A lone phenylalanine stands out on a helical face of the target, a transporter from Longibacter salinarum. Around it lie small and aliphatic side chains, mixed with polar and charged ones.

Target sequence: MGDAGESSSDPLAESLAQAAEALSSRGTSDLGTLLSDMGPVLLDDEFVYLTVPDDPEEWPDALTQAEPIGTFREEEGESWIVARSVADEAEMTYDVVFRGITLSVHSSLTAIGFLAVLTFALSEQGIAVNVVSATYHDHLFVPKERVRETMAVLKGLQAGGSEIQKDVEQA

Starting binder, a 76-residue minibinder with two helices: QSLEEAALEFARTLTSIFAQAIKYLAEAAEEDGDDDEETEEEREERRERYRRSLERMAEFAVAVALDFLRRVEEEQ

Every structure and effect on binding here is a computed estimate, not a measurement. Each round mutates the reference, the best binder so far, which stays in place unless a variant beats it.

Round 1. Do Q to N at position 20 and D to E at position 32 raise, lower or preserve binding?

Result: They are predicted to preserve it. The shorter amide still rests on target G160. The longer acid loses the salt bridge to target R148 as the pose shifts, which suggests that this bridge is dispensable.

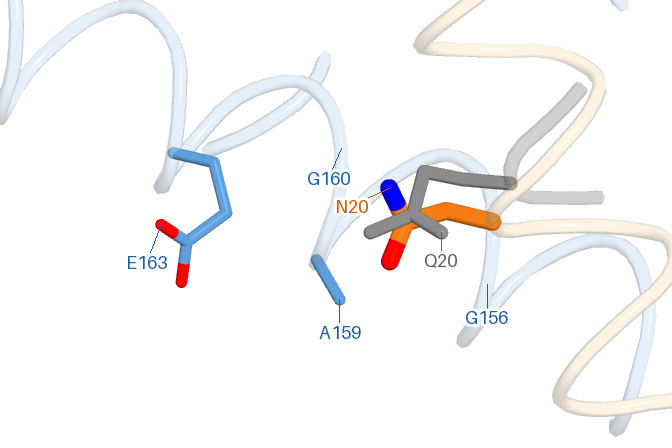
Q to N at position 20 near target G160 and E163, with the old side chain gray, the new one orange and target residues blue. These views use one predicted model apiece and draw its polar contacts as dashes; the text follows the consensus of the predictions, so the two can differ.

Round 2. Good or bad for binding: L to P at position 3 with E to L at position 73?

Result: Neither, by prediction. Binder L3 packs on target A17, Q18 and A20 and makes a backbone hydrogen bond with A17. Proline gives these up, while binder L73 only grazes target L16. The first helix's tip appears to contribute little.

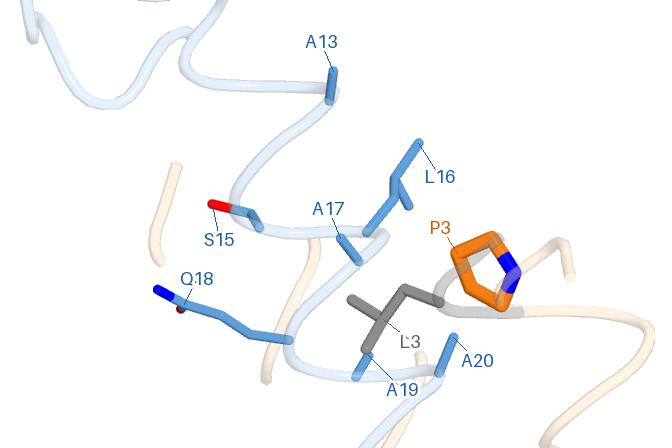
L to P at position 3 beside target L16, A17, Q18 and A20.

Round 3. Would A to I at position 21 and E to N at position 73 change binding?

Result: Yes, it is predicted to be much weaker. Binder A21 fits against target V153 and L157, whereas E73 has no steady contact. The variant cannot be placed reliably, so crowding by isoleucine is only a plausible explanation.

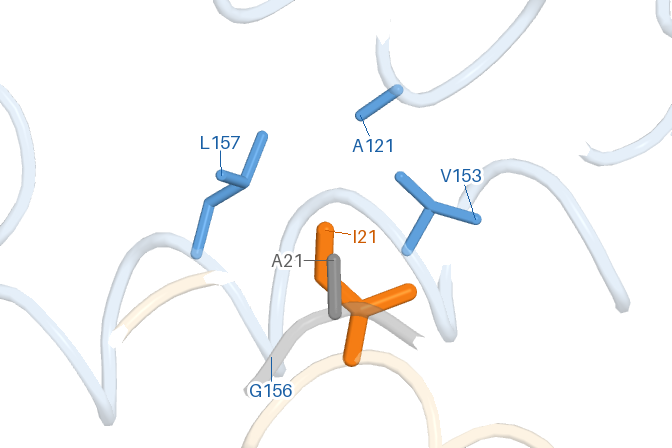
A to I at position 21 near target V153 and L157.

Round 4. Are F to I at position 10 and A to G at position 63 likely to improve, impair or maintain binding?

Result: They likely improve it, and both carry forward into the new reference. Binder F10 brushes target S24 and T28, I10 brushes only S24, and position 63 has no steady contact either way. The pose shifts, losing some packing on target V117, V153 and L157. These contacts do not explain the gain.

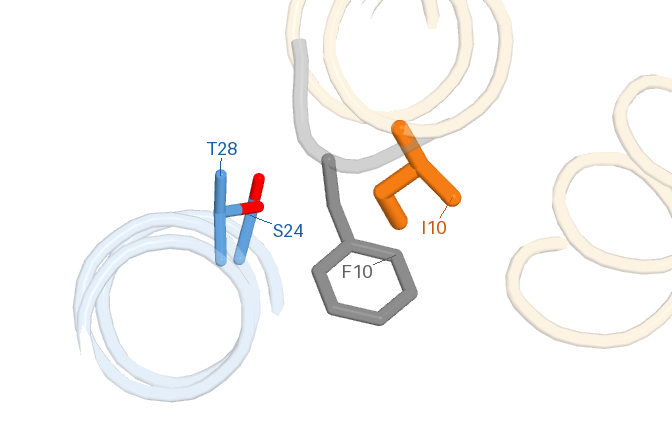
F to I at position 10 beside target S24 and T28.

Round 5. Do Y to F at position 24 and L to F at position 25 raise, lower or preserve binding?

Result: They lower predicted binding sharply. Position 24 still covers target K155, G156 and A159, and position 25 still meets target Q125, E149 and V153, although the pose moves. The lost hydroxyl or the added bulk could be responsible, but the contacts cannot say which.

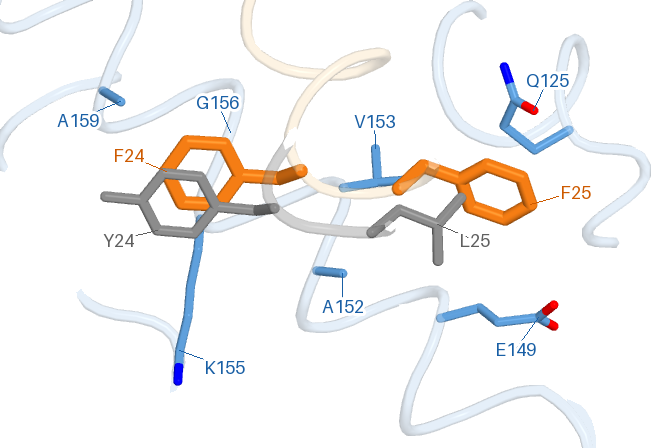
L to F at position 25 and Y to F at position 24 near target Q125, E149, V153 and G156.

Round 6. Good or bad for binding: T to I at position 15 with S to Q at position 53?

Result: Very bad, in the prediction. Position 15 makes no steady contact before or after, and binder Q53 hydrogen-bonds to target Q125 just as serine does. The longer side chain may fit poorly, but the contacts show no cause.

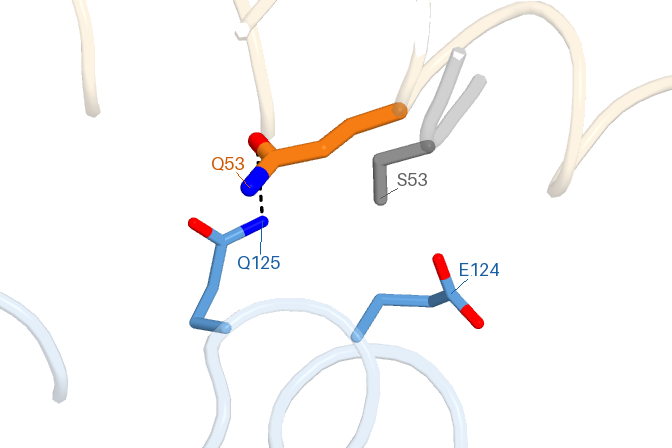
S to Q at position 53 beside target E124 and Q125.

Round 7. Would Q to M at position 1 and Q to F at position 76 change binding?

Result: Yes, it is expected to be weaker. Binder Q1 packs on target E21, which methionine only skims. At the other end, F76 adds target L12 to the existing contact with L16. Extra hydrophobic contact at a terminus is evidently no guarantee of a gain.

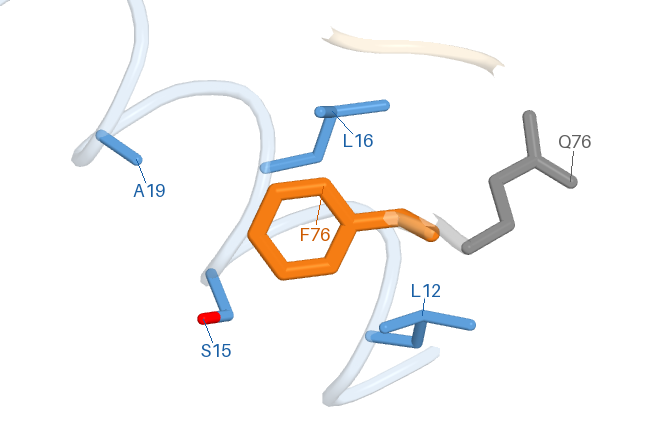
Q to F at position 76 near target L12 and L16.

Round 8. Are L to H at position 25 and D to A at position 32 likely to improve, impair or maintain binding?

Result: They likely impair it severely. Histidine keeps leucine's neighbors and adds hydrogen bonds to target Q125 and E149, while alanine drops the salt bridge to target R148. Since round 1 tolerates losing that bridge, suspicion falls on the polar ring against hydrophobic target V153.

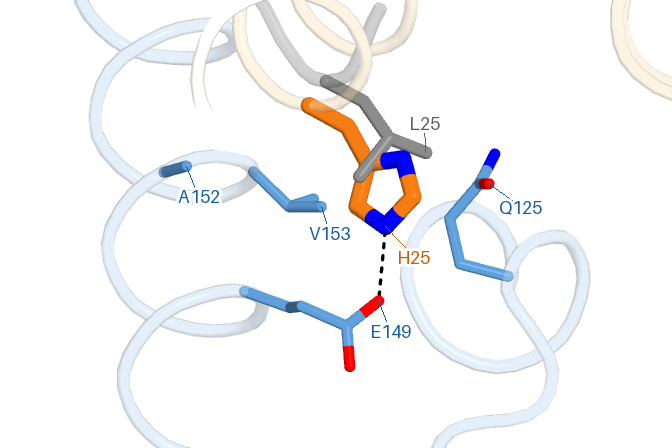
L to H at position 25 among target Q125, E149 and V153.

Round 9. Do F to Y at position 18 and S to D at position 53 raise, lower or preserve binding?

Result: They are predicted to lower it greatly, and no reliable pose emerges. In the reference, binder F18 packs on target F120 and binder S53 hydrogen-bonds to target Q125. A hydroxyl in a greasy patch could be costly, as could an acid near target E124.

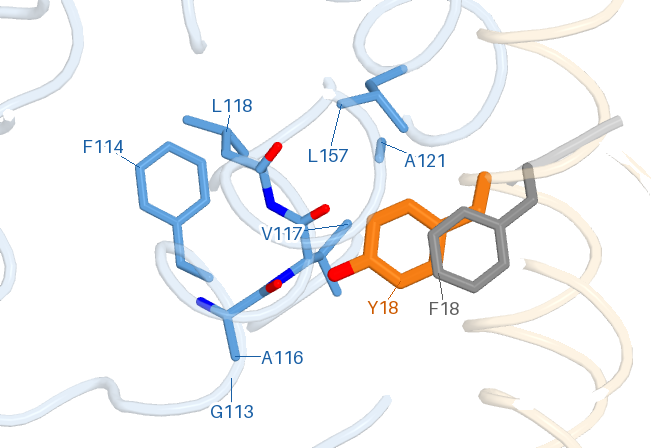
F to Y at position 18, with the variant laid onto the earlier pose near target V117, A121 and L157.

Round 10. Good or bad for binding: I to Y at position 17 with Q to Y at position 76?

Result: Very bad, as modelled. Binder I17 nestles among target L35, L157, G160 and I164. Tyrosine loses L157, reaches target L31 and G161, and hydrogen-bonds to the backbone of target G32, while binder Y76 largely lets go of target L16. The pose shifts, perhaps because the ring at position 17 is too large.

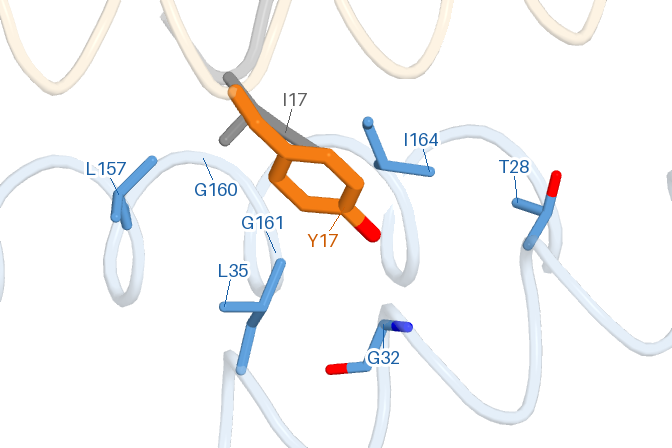
I to Y at position 17 near target G32, L35, L157 and I164.

Round 11. Would L to R at position 3 and A to L at position 21 change binding?

Result: Yes, computed binding is far weaker. Arginine loses the contact with target A17. Binder L21 touches target V153 and G156 as well as L157, but the pose shifts and contacts with target E149, A159 and R148 disappear. Leucine may be wedging the helices apart.

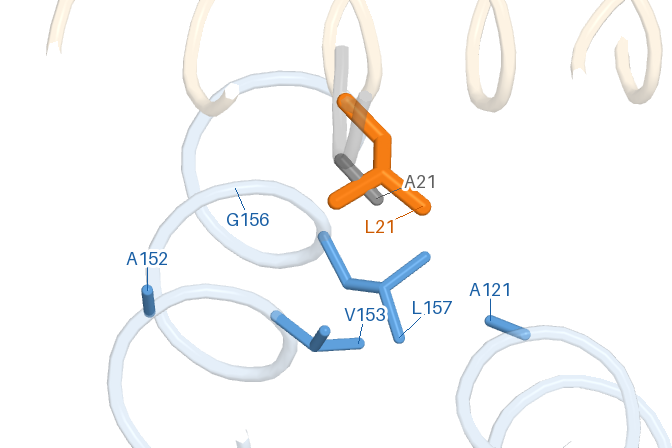
A to L at position 21 against target V153, G156 and L157.

Round 12. Are Y to I at position 24 and F to W at position 68 likely to improve, impair or maintain binding?

Result: They likely impair it greatly. Isoleucine touches target A152 and G156 but leaves K155 and A159. Binder W68 spreads from target A20 onto E21 and S24. A flat ring may suit the exposed surface at target G156 better than a branched chain, though tryptophan could share the blame.

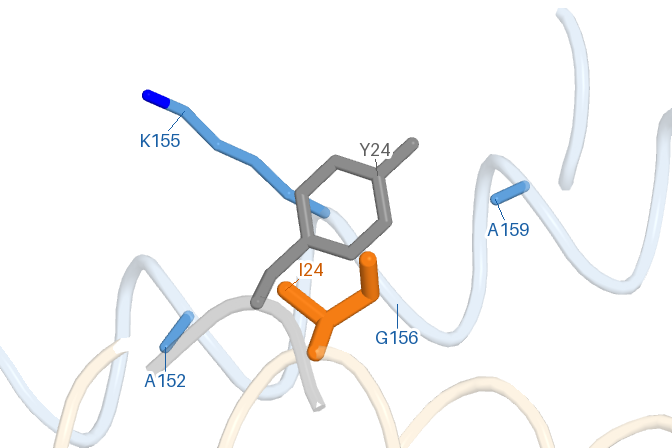
Y to I at position 24 over target A152, K155, G156 and A159.

Round 13. Do Y to E at position 24 and L to F at position 69 raise, lower or preserve binding?

Result: They lower it, by prediction. Of tyrosine's partners, glutamate keeps only target G156, and it forms no salt bridge with nearby K155. Position 69 has no steady contact in either form, so the lost ring is the likelier cause.

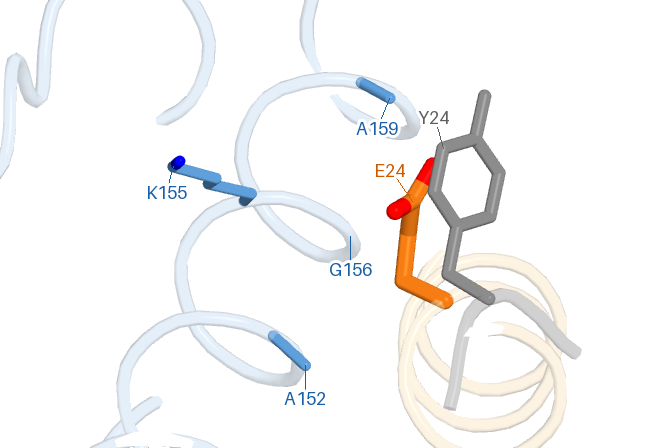
Y to E at position 24 near target K155, G156 and A159.

Round 14. Good or bad for binding: S to P at position 53 with F to M at position 60?

Result: Predicted to be very bad, with no dependable pose. The mutations replace the serine bonded to target Q125 and the ring resting on target F120. Proline may distort the second helix, and methionine offers no aromatic face.

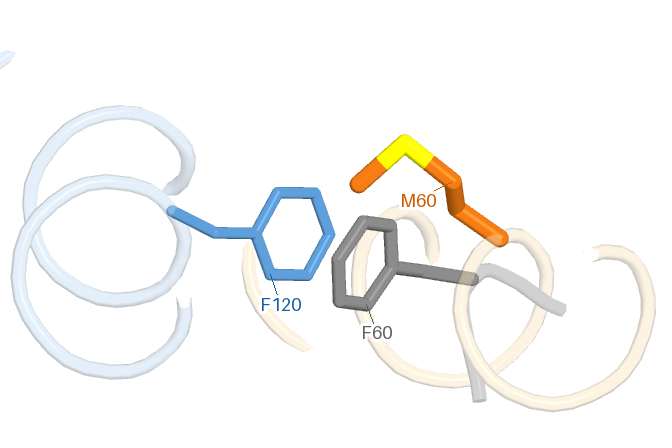
F to M at position 60 beside target F120, with the variant laid onto the earlier pose.

Round 15. Would F to Y at position 60 and D to T at position 67 change binding?

Result: Yes, it is predicted to be stronger, and both mutations join the reference. Binder Y60 keeps target F120, adds packing on L12, S15 and L16, and hydrogen-bonds to the side chain and backbone of S15. Binder T67 packs on target A20, where aspartate has no steady contact. In the shifted pose, binder I10 and L14 meet target L23, and binder E9 bonds to target T28. A hydroxyl with a partner and an uncharged neighbor for alanine could both help.

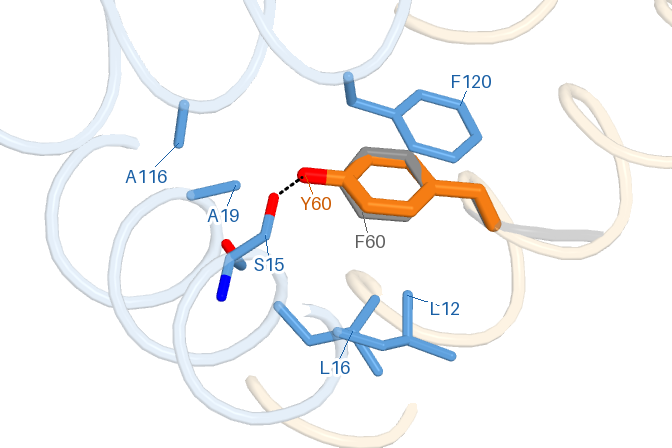
F to Y at position 60 near target L12, S15, L16 and F120, with the old binder laid onto the new pose.

Round 16. Are Q to N at position 20 and A to V at position 21 likely to improve, impair or maintain binding?

Result: They likely maintain it. Asparagine keeps target G160, adds G156 and A159, and hydrogen-bonds to E163. Valine adds target G156 to V153 and L157, while binder F18 loses target A121. Position 21 seems to have room for valine, at least in this reference.

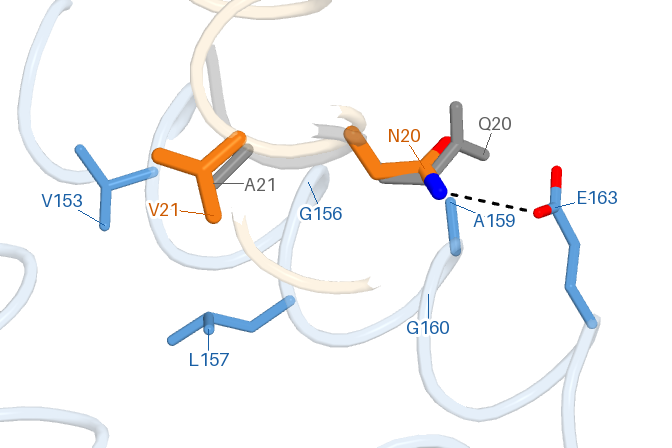
Q to N at position 20 and A to V at position 21 along target V153, L157, G160 and E163.

Round 17. Do Q to N at position 20 and R to M at position 71 raise, lower or preserve binding?

Result: They are expected to preserve it. Asparagine again bonds to target E163. Binder M71 packs on target A20 and E21, where arginine only grazes A17, but binder Y60 loses its packing on target S15. The trade brings no clear gain.

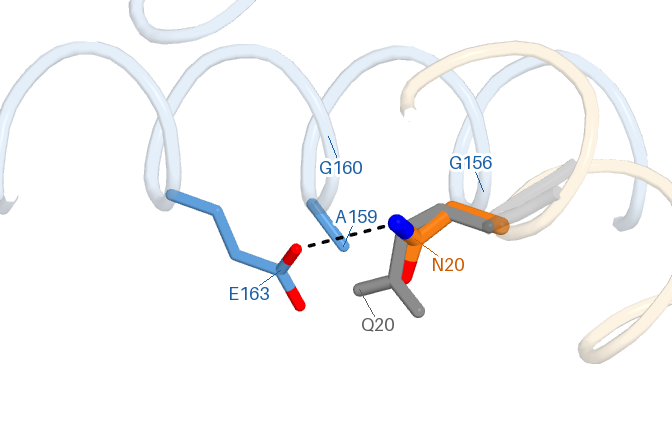
Q to N at position 20 beside target G156, G160 and E163.

Round 18. Good or bad for binding: Q to N at position 20 with Y to S at position 24?

Result: Bad, according to the prediction. Binder N20 bonds to target E163 and binder S24 to the backbone of target A152, but tyrosine's cover over target K155, G156 and A159 is gone. Contacts with target L23, T28 and L157 also slip. Because N20 is tolerated elsewhere, serine is the probable cause.

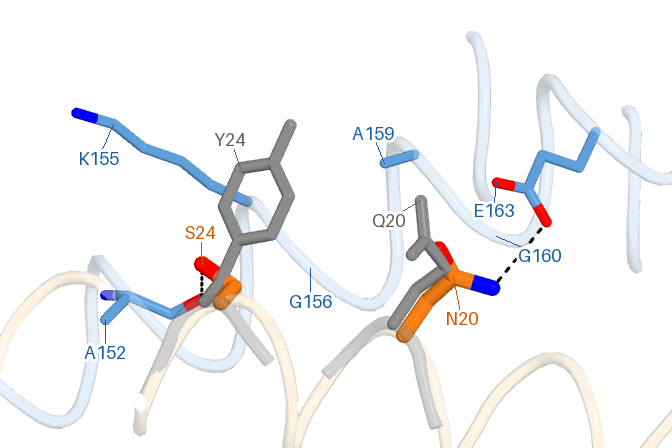
Y to S at position 24 and Q to N at position 20 near target A152, G156 and E163.

The best design is the one from round 15, carrying I10, G63, Y60 and T67. It has a confidently modelled interface and is predicted to bind far better than the start.

Final sequence: QSLEEAALEIARTLTSIFAQAIKYLAEAAEEDGDDDEETEEEREERRERYRRSLERMAEYAVGVALTFLRRVEEEQ

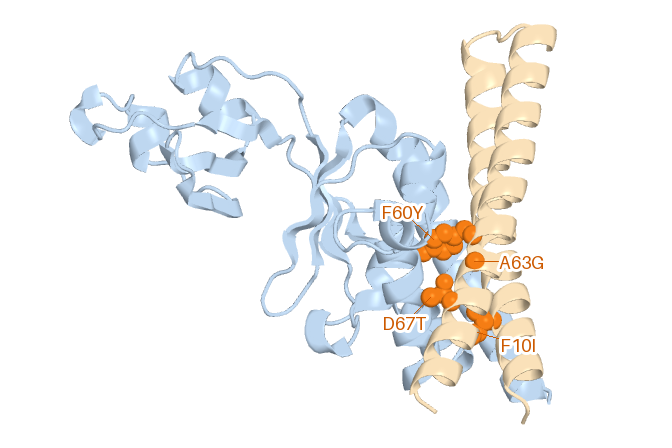
The final complex, with the target pale blue, the binder pale orange and side chains that differ from the start as orange spheres.

What does this target want from a binder? The predictions favor a closely fitted, mostly hydrophobic face, although paired mutations leave individual contributions uncertain. On the first helix, that means aliphatic I17 against target L35, L157 and I164, F18 against target F120, and alanine or valine at position 21. Binder Y24 lies over target G156, and L25 meets target V153.

On the second helix, the predictions favor small, polar S53 beside target Q125, Y60 linking target F120 to S15, and uncharged T67 against target A20. Binder M57 on target F120 and the salt bridge from binder R56 to target E124 complete the face, but are untested.

The changes to avoid, as modelled, are extra bulk at position 17, anything beyond valine's size at 21, and replacements for Y24, L25 or S53. New hydrogen bonds do not rescue variants that disturb this packing.